Researcher: This site on an ATP-binding protein from the Rhizobium/Agrobacterium group mixes glutamates, which favor water or polar partners, with alanines and valines, which favor burial. How does a 69-residue minibinder accommodate both?

The target sequence is MRHDLTVVFGVSGVGKTTVCAKLAKLHHEFRHITASQLISQPALSVGRSMDETQAAQAEIVERVCHLRESEPRRIILDGHCVIRLASGLYQLPSEFIVALAPTMLILIEAEPETIWKRRVKRDELAKARTVDEIGLELSMTRDTCFAYHHNLSIPLRVFKSDQSDLAEELFACLT

The starting binder is MSEAERAQERVRRWARRYADLRRRGYARFSLESFHGLFLALVRREHPGDPEAAERLGREFLRAAEERER

Modelled complex:
Amino acid sequence: MRHDLTVVFGVSGVGKTTVCAKLAKLHHEFRHITASQLISQPALSVGRSMDETQAAQAEIVERVCHLRESEPRRIILDGHCVIRLASGLYQLPSEFIVALAPTMLILIEAEPETIWKRRVKRDELAKARTVDEIGLELSMTRDTCFAYHHNLSIPLRVFKSDQSDLAEELFACLT
Amino acid sequence: MSEAERAQERVRRWARRYADLRRRGYARFSLESFHGLFLALVRREHPGDPEAAERLGREFLRAAEERER
């Protein structure tokens, strides 16, 4: 079987990294990678320019493609398709997704207030964004994932972060 | 591995990836778009030498076109 690539999207604070890590811990056929960990130059902790974002995304593509040539495990890549730039929210163009060539897309969602509460507990209050701003991020992320699904013919599954045994639901989806 | 060897390996990997995607029928994806992604990466690696980045971009285009034949 060729090496699969599943890309897991969700806004910051939705819990996608935790769920992907749990999946890979329970089912050793998977390797979990967080997209930001593949970028060799440290990103600013707040918004990047368009050029910096394009270069970072191209580096992710390069690193994932290189890894797929030798990695025997199935790769779970968690990341973002809507990125906060200094100029505002940026939808990642489909050419980045085509270049990654994932075999499956997963979208993890939660209520905006649930995400806000998680961000407040994780970060300083000033960095959490408002519930309305989070709602916009969720809406754009959903629209972007469905556009990838429809335009690129890549399977898409949507899950809520508060489902019981979410890691096992993801496993069942991928087997 | 030298810097030149790493750069040539990158050109080959990206050209191979492009050709594989074309073969699998990702026809909406243009060589121009993939070239832009490649340039964004190599420009960051060569900040004081734009001619090196442009040379690598041309090498990528050449390699990608040859693999489509």

Modeller: All structures here are computed, and so is every verdict on whether binding rises, falls or holds. The starting binder has no reliable placement on the target. Each variant is compared with its parent, the best design up to that point.

Researcher: What does arginine 17 to tryptophan do in the binder's first helix?

Modeller: It is predicted to strengthen binding greatly, and this variant becomes the parent. The binder now settles into place, with Trp17 against the target's Glu62, Cys65, His66 and Glu69, and hydrogen bonded to Glu69. A broad, rigid indole probably suits this patch because it covers surface while still donating a hydrogen bond.

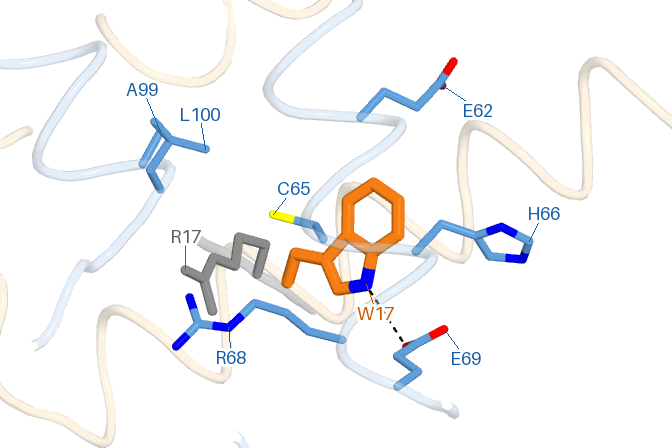
Arginine 17 to tryptophan near the target's Glu62, Cys65, His66 and Glu69, with the old side chain gray, the new one orange and the target's residues blue. Dashes in these pictures mark polar contacts in a single prediction; some don't hold up in repeat predictions, and the text doesn't count them.

Researcher: And leucine 21 to phenylalanine, tyrosine 26 to methionine, phenylalanine 29 to arginine and leucine 41 to histidine together?

Modeller: Predicted binding is sharply reduced, and no dependable pose remains. In the parent, Leu21 grazes the target, the loop residues Tyr26 and Phe29 meet its Ala101 and Val98 respectively, and Leu41 in the second helix lies against its Glu59 and Glu62. Putting charge beside a valine may be costly, but no substitution can be singled out.

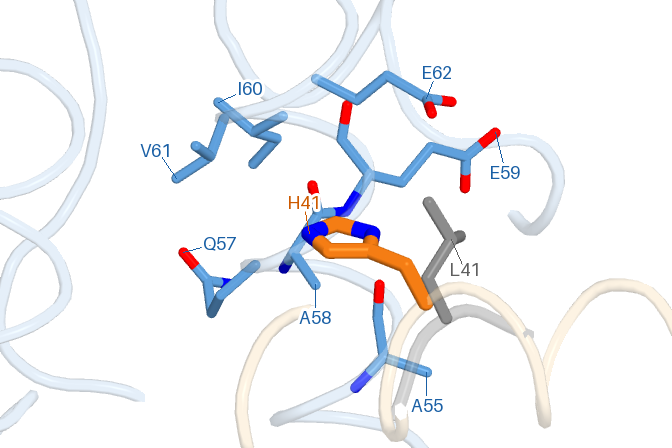
Leucine 41 to histidine, overlaid on the parent's pose near the target's Ala58, Glu59 and Glu62.

Researcher: What about serine 33 to alanine, in the second helix?

Modeller: That is a better predicted binder, and it is carried forward. Ser33 contacts the target's Glu95, while Ala33 reaches Val98 too. Alanine favors helices and plausibly makes a better neighbor for valine. The binder's Arg24 also no longer sits close to the like-charged Arg68 of the target.

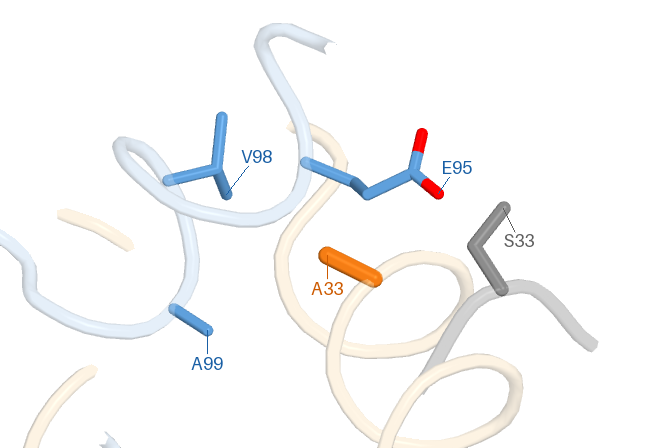
Serine 33 to alanine beside the target's Glu95, Val98 and Ala99.

Researcher: How does arginine 24 to glutamine fare, in the first helix?

Modeller: Predicted binding is essentially unchanged, so the parent stays. Arg24 touches the target's Met1 and His3 and hydrogen bonds to the Met1 backbone, whereas Gln24 only brushes Arg2. Elsewhere, the binder's Phe29 gains contact with the target's Ala99, and its Arg13 loses a salt bridge to the target's Glu62. The arginine at 24 appears dispensable.

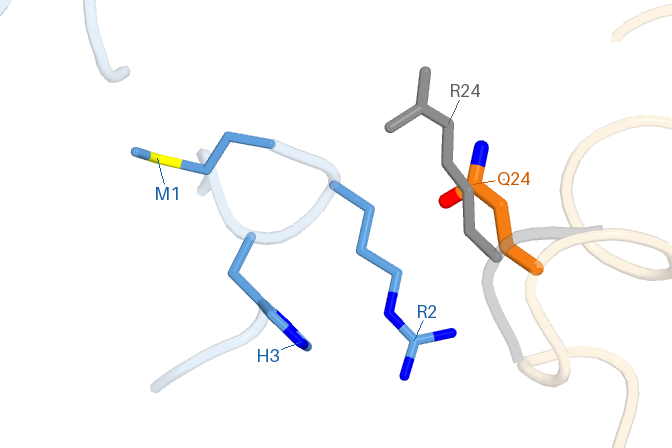
Arginine 24 to glutamine near the target's Met1, Arg2 and His3.

Researcher: And aspartate 20 to alanine, one turn earlier?

Modeller: This is predicted to stabilize the complex, and it is kept. Both side chains rest on the target's Met1, but alanine presumably spares the cost of stripping water from a charge. The binder's Tyr26 gains a hydrogen bond to the target's Arg68, and its Phe29 and Phe34 gain contact with the target's Ala99 and Cys65 respectively. The improvement comes despite losing the Arg13 salt bridge.

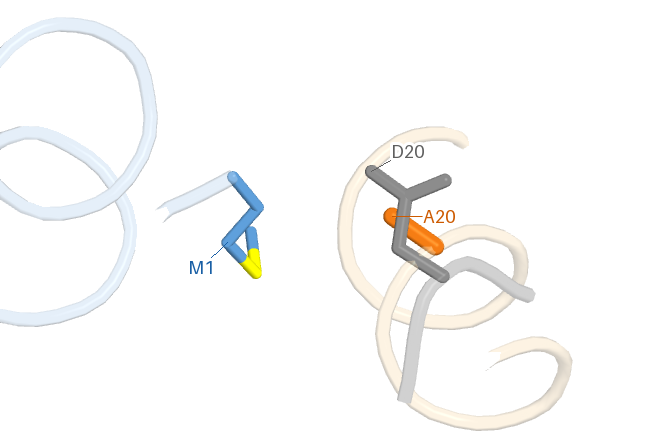
Aspartate 20 to alanine beside the target's Met1.

Researcher: Suppose we combine leucine 21 to tyrosine, tyrosine 26 to phenylalanine, phenylalanine 34 to tyrosine and leucine 37 to arginine.

Modeller: The result is a far poorer predicted binder with no settled placement. The parent's Tyr26 hydrogen bonds to the target's His3 and Arg68, and phenylalanine lacks its hydroxyl. The other substitutions add polar groups where Leu21, Phe34 and Leu37 meet largely nonpolar target residues, including Met1, Cys65 and Phe96. Any of these could contribute.

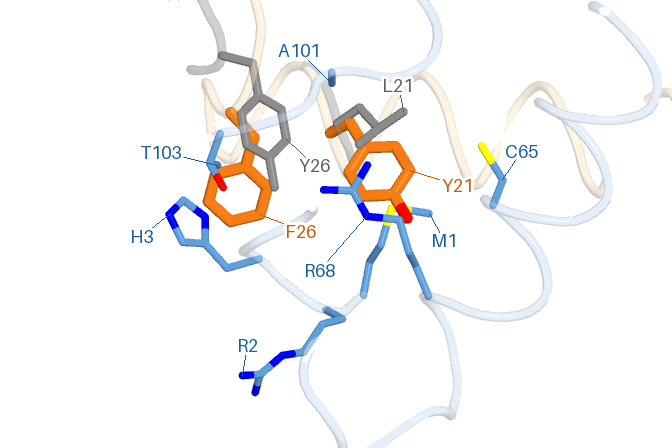
Tyrosine 26 to phenylalanine and leucine 21 to tyrosine, overlaid on the parent's pose near the target's Met1, His3 and Arg68.

Researcher: What happens with leucine 37 to asparagine alone?

Modeller: It is predicted to weaken binding severely, leaving the pose uncertain. Leu37, in the second helix, sits against the target's Ala58, Val61, Phe96 and Ala99. In this parent, a polar amide probably gives up nonpolar contact with nothing to compensate.

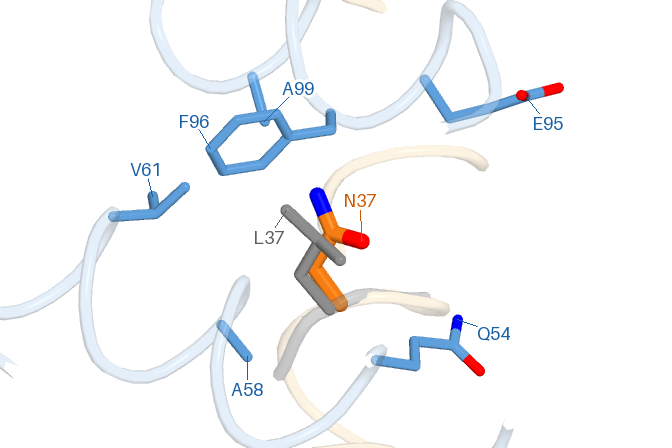
Leucine 37 to asparagine, overlaid on the parent's pose near the target's Ala58, Val61, Phe96 and Ala99.

Researcher: And alanine 40 to arginine, a turn further along?

Modeller: Predicted binding is greatly reduced, and the binder has no reliable position. Ala40 lies against the target's Gln54, close to Ala55 and Ala58. A long, charged side chain may be hard to accommodate beside those alanines.

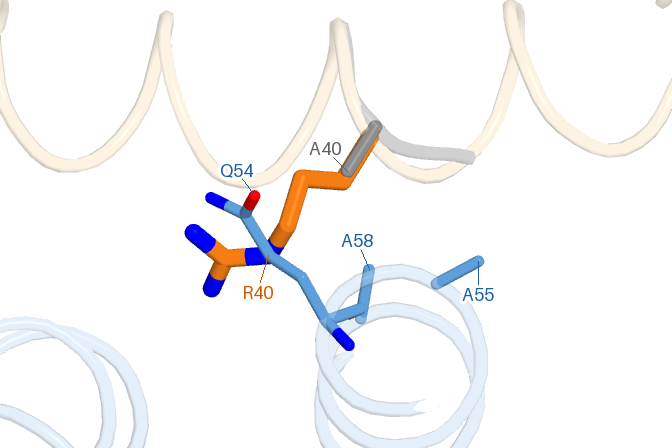
Alanine 40 to arginine, overlaid on the parent's pose near the target's Gln54, Ala55 and Ala58.

Researcher: How about tyrosine 26 to phenylalanine, arginine 28 to glutamate, alanine 33 to glutamine and leucine 37 to phenylalanine?

Modeller: Together they are predicted to destabilize the complex heavily, and no clear pose emerges. They remove the Tyr26 hydroxyl, reverse a loop charge beside the target's Leu152, and add bulk where Ala33 meets the target's Val98 and Leu37 its Phe96. Lost hydrogen bonds and crowding are plausible causes, but cannot be separated.

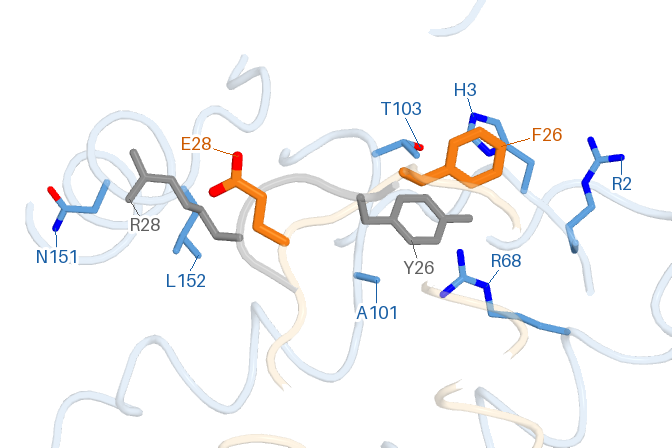
Tyrosine 26 to phenylalanine and arginine 28 to glutamate, overlaid on the parent's pose near the target's His3, Arg68 and Leu152.

Researcher: What of arginine 13 to lysine, arginine 24 to tyrosine, phenylalanine 34 to leucine and arginine 44 to lysine?

Modeller: That set is a much poorer predicted binder, without a trustworthy placement. In the parent, Arg13 hardly reaches the target, Arg24 meets its Met1 and His3, Phe34 covers its Cys65 and Ala99, and Arg44 forms a salt bridge with its Glu59. The lysines preserve charge, so altered shape or hydrogen bonding may matter, though the culprit is unresolved.

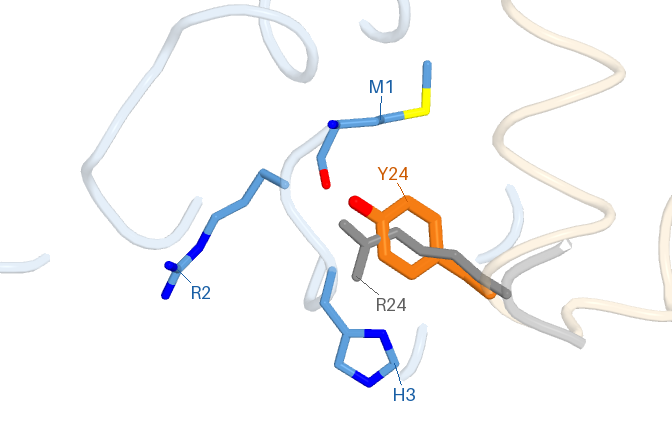
Arginine 24 to tyrosine, overlaid on the parent's pose near the target's Met1, Arg2 and His3.

Researcher: And leucine 21 to glutamine, in the first helix?

Modeller: It is predicted to weaken binding, so leucine stays. Leu21 leans on the target's Met1, while Gln21 merely skims Cys65 and residues 99 to 101. The binder's Ala20 also loses Met1, its Tyr26 loses some contact with the target's His3, and its Arg24 approaches the target's Arg68. Regaining the Arg13 salt bridge does not compensate. Leucine seems to help seat the target's N-terminus.

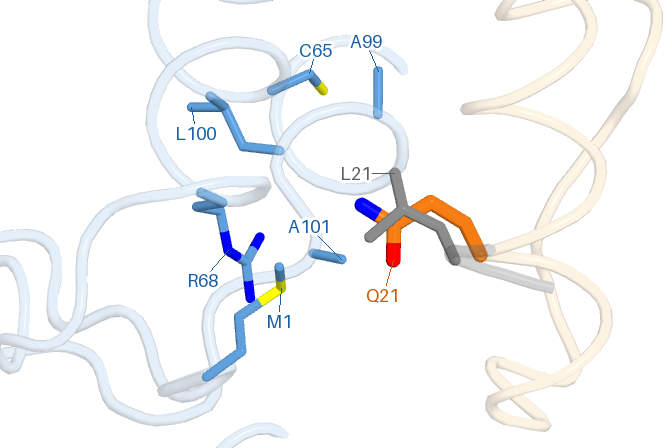
Leucine 21 to glutamine near the target's Met1, Cys65, Ala99 and Ala101.

Researcher: What comes of arginine 24 to glutamate, leucine 37 to asparagine, alanine 40 to isoleucine and proline 47 to alanine?

Modeller: Predicted binding is improved, and all four pass into the new parent. Glu24 hydrogen bonds to the target's His3 instead of the Met1 backbone. Asn37 keeps the target's Ala58, Phe96 and Ala99 but loses Val61, while Ile40 extends beyond Gln54 to Ala55, Ala58 and Phe96. Loop position 47 makes no lasting contact either way, and Arg44 loses its salt bridge. Since Asn37 alone is so unfavorable, context matters. Isoleucine may replace the lost nonpolar contact, but no variant isolates it.

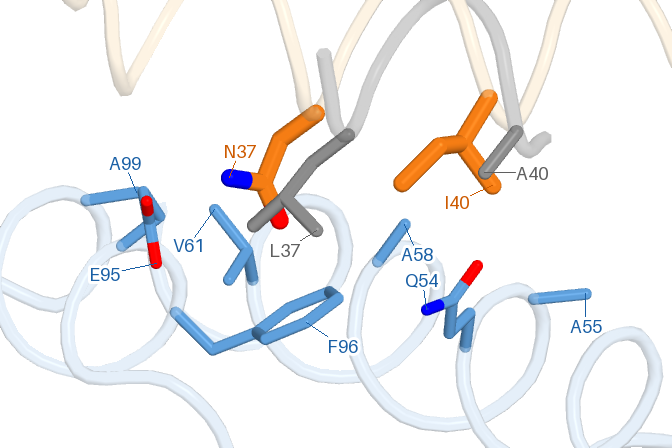
Leucine 37 to asparagine and alanine 40 to isoleucine near the target's Gln54, Ala55, Ala58 and Phe96.

Researcher: What does phenylalanine 34 to leucine do by itself?

Modeller: It is predicted to destabilize the complex substantially. From the second helix, Phe34 spans the target's Cys65 and Ala99, but Leu34 reaches only Ala99. The binder's Tyr26 also loses a hydrogen bond to the target's His3, and its Asn37 loses the target's Ala58. The ring's reach apparently matters, beyond simply being nonpolar.

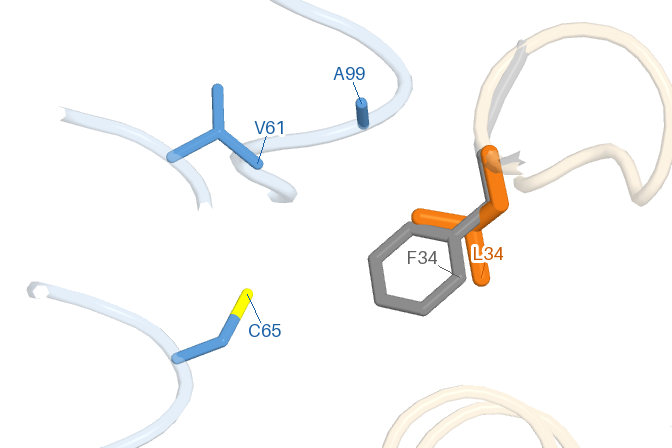
Phenylalanine 34 to leucine near the target's Val61, Cys65 and Ala99.

Researcher: And arginine 44 to tyrosine, further down that helix?

Modeller: Predicted binding is drastically reduced, with no convincing pose. In this parent Arg44 simply rests on the target's Ala55, which does not explain so large an effect. Positive charge may help near the target's Asp51, Glu52 and Glu59, but that is speculation.

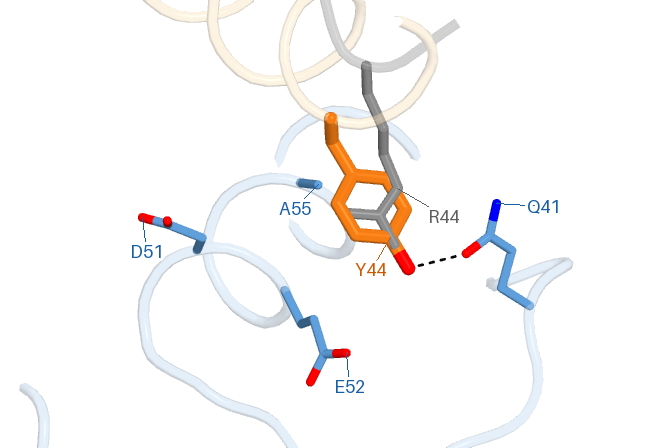
Arginine 44 to tyrosine, overlaid on the parent's pose near the target's Asp51, Glu52 and Ala55.

Researcher: How does asparagine 37 to threonine compare?

Modeller: It makes a far poorer predicted binder. Thr37 keeps the target's Ala58 and Phe96 but trades Ala99 for Val61, and the binder shifts. Its Trp14 loses a hydrogen bond to the target's Glu62, and its Glu24 separates from the target's His3. Threonine branches closer to the backbone than leucine or asparagine, which may disturb the fit.

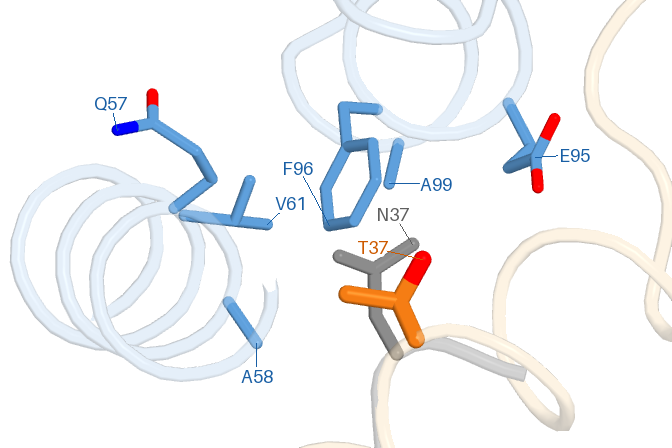
Asparagine 37 to threonine near the target's Ala58, Val61, Phe96 and Ala99.

Researcher: What about phenylalanine 29 to isoleucine, in the loop?

Modeller: Predicted binding is reduced. Phe29 lies on the target's Ala99 and Ala101, whereas Ile29 makes only glancing contact there. Hydrogen bonds from the binder's Glu24 and Tyr26 to the target's His3 are lost, as is that from Tyr26 to the target's Arg68. The ring probably braces the loop for those interactions.

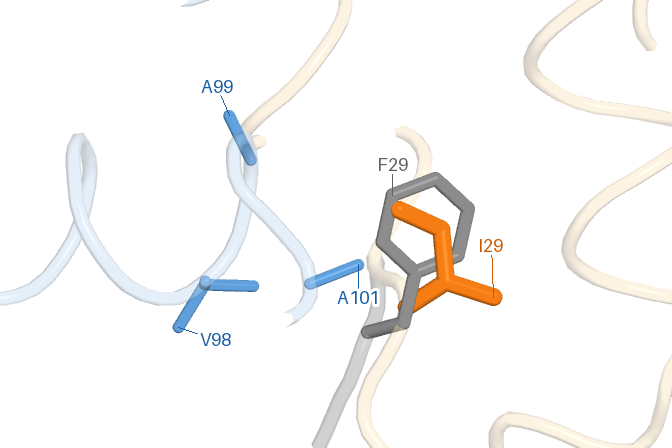
Phenylalanine 29 to isoleucine near the target's Val98, Ala99 and Ala101.

Researcher: And tryptophan 17 to arginine?

Modeller: The reversal is predicted to weaken binding enormously, and the pose becomes unreliable. Trp17 covers the target's Met1, Glu62, Cys65 and His66 and hydrogen bonds to Glu69. Even between glutamates, positive charge apparently cannot replace the indole.

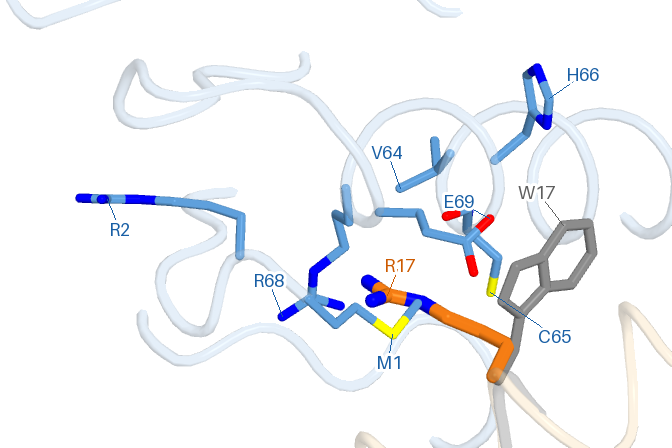
Tryptophan 17 to arginine, overlaid on the parent's pose near the target's Glu62, Cys65, His66 and Glu69.

Researcher: Which design is best overall?

Modeller: It is the one carrying Trp17, Ala20, Glu24, Ala33, Asn37, Ile40 and Ala47, a far better predicted binder than the start, with a confidently modelled interface.

Its sequence is MSEAERAQERVRRWARWYAALRREGYARFSLEAFHGNFLILVRREHAGDPEAAERLGREFLRAAEERER

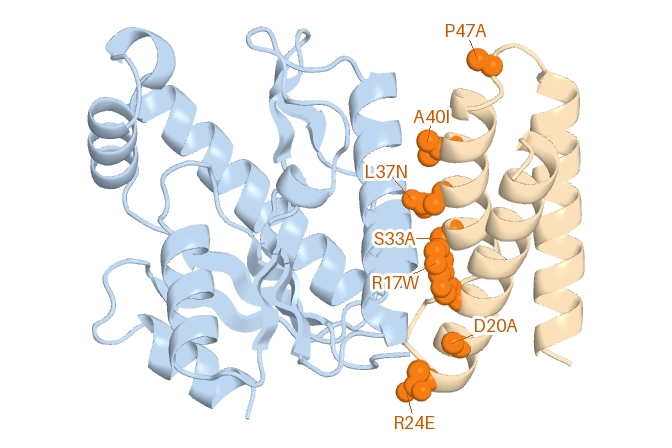
The final complex, with the target pale blue, the binder pale orange and side chains that differ from the start as orange spheres.

Researcher: So what does this target want from a binder?

Modeller: The predictions favor aromatic rings: Trp17 over the target's Cys65 and His66, Phe34 across its Cys65 and Ala99, and Phe29 on its Ala99 and Ala101. They favor alanine at binder positions 20 and 33, and leucine at 21 beside the target's Met1. Asn37 is favored only as part of the set that includes Ile40.

Polar contacts complete the modelled interface, though their individual worth is less certain. The binder's Glu24 and Tyr26 hydrogen bond to the target's His3, and Tyr26 also to its Arg68. The binder's Arg10 and Trp14 engage the target's Glu62, while Arg16 pairs with the target's Glu69.

The predictions argue against aliphatic replacements for the rings at 29 and 34, arginine at 17 or 40, glutamine at 21, threonine at 37 and tyrosine at 44. Despite the site's many glutamates, they favor a close, largely nonpolar fit over added positive charge.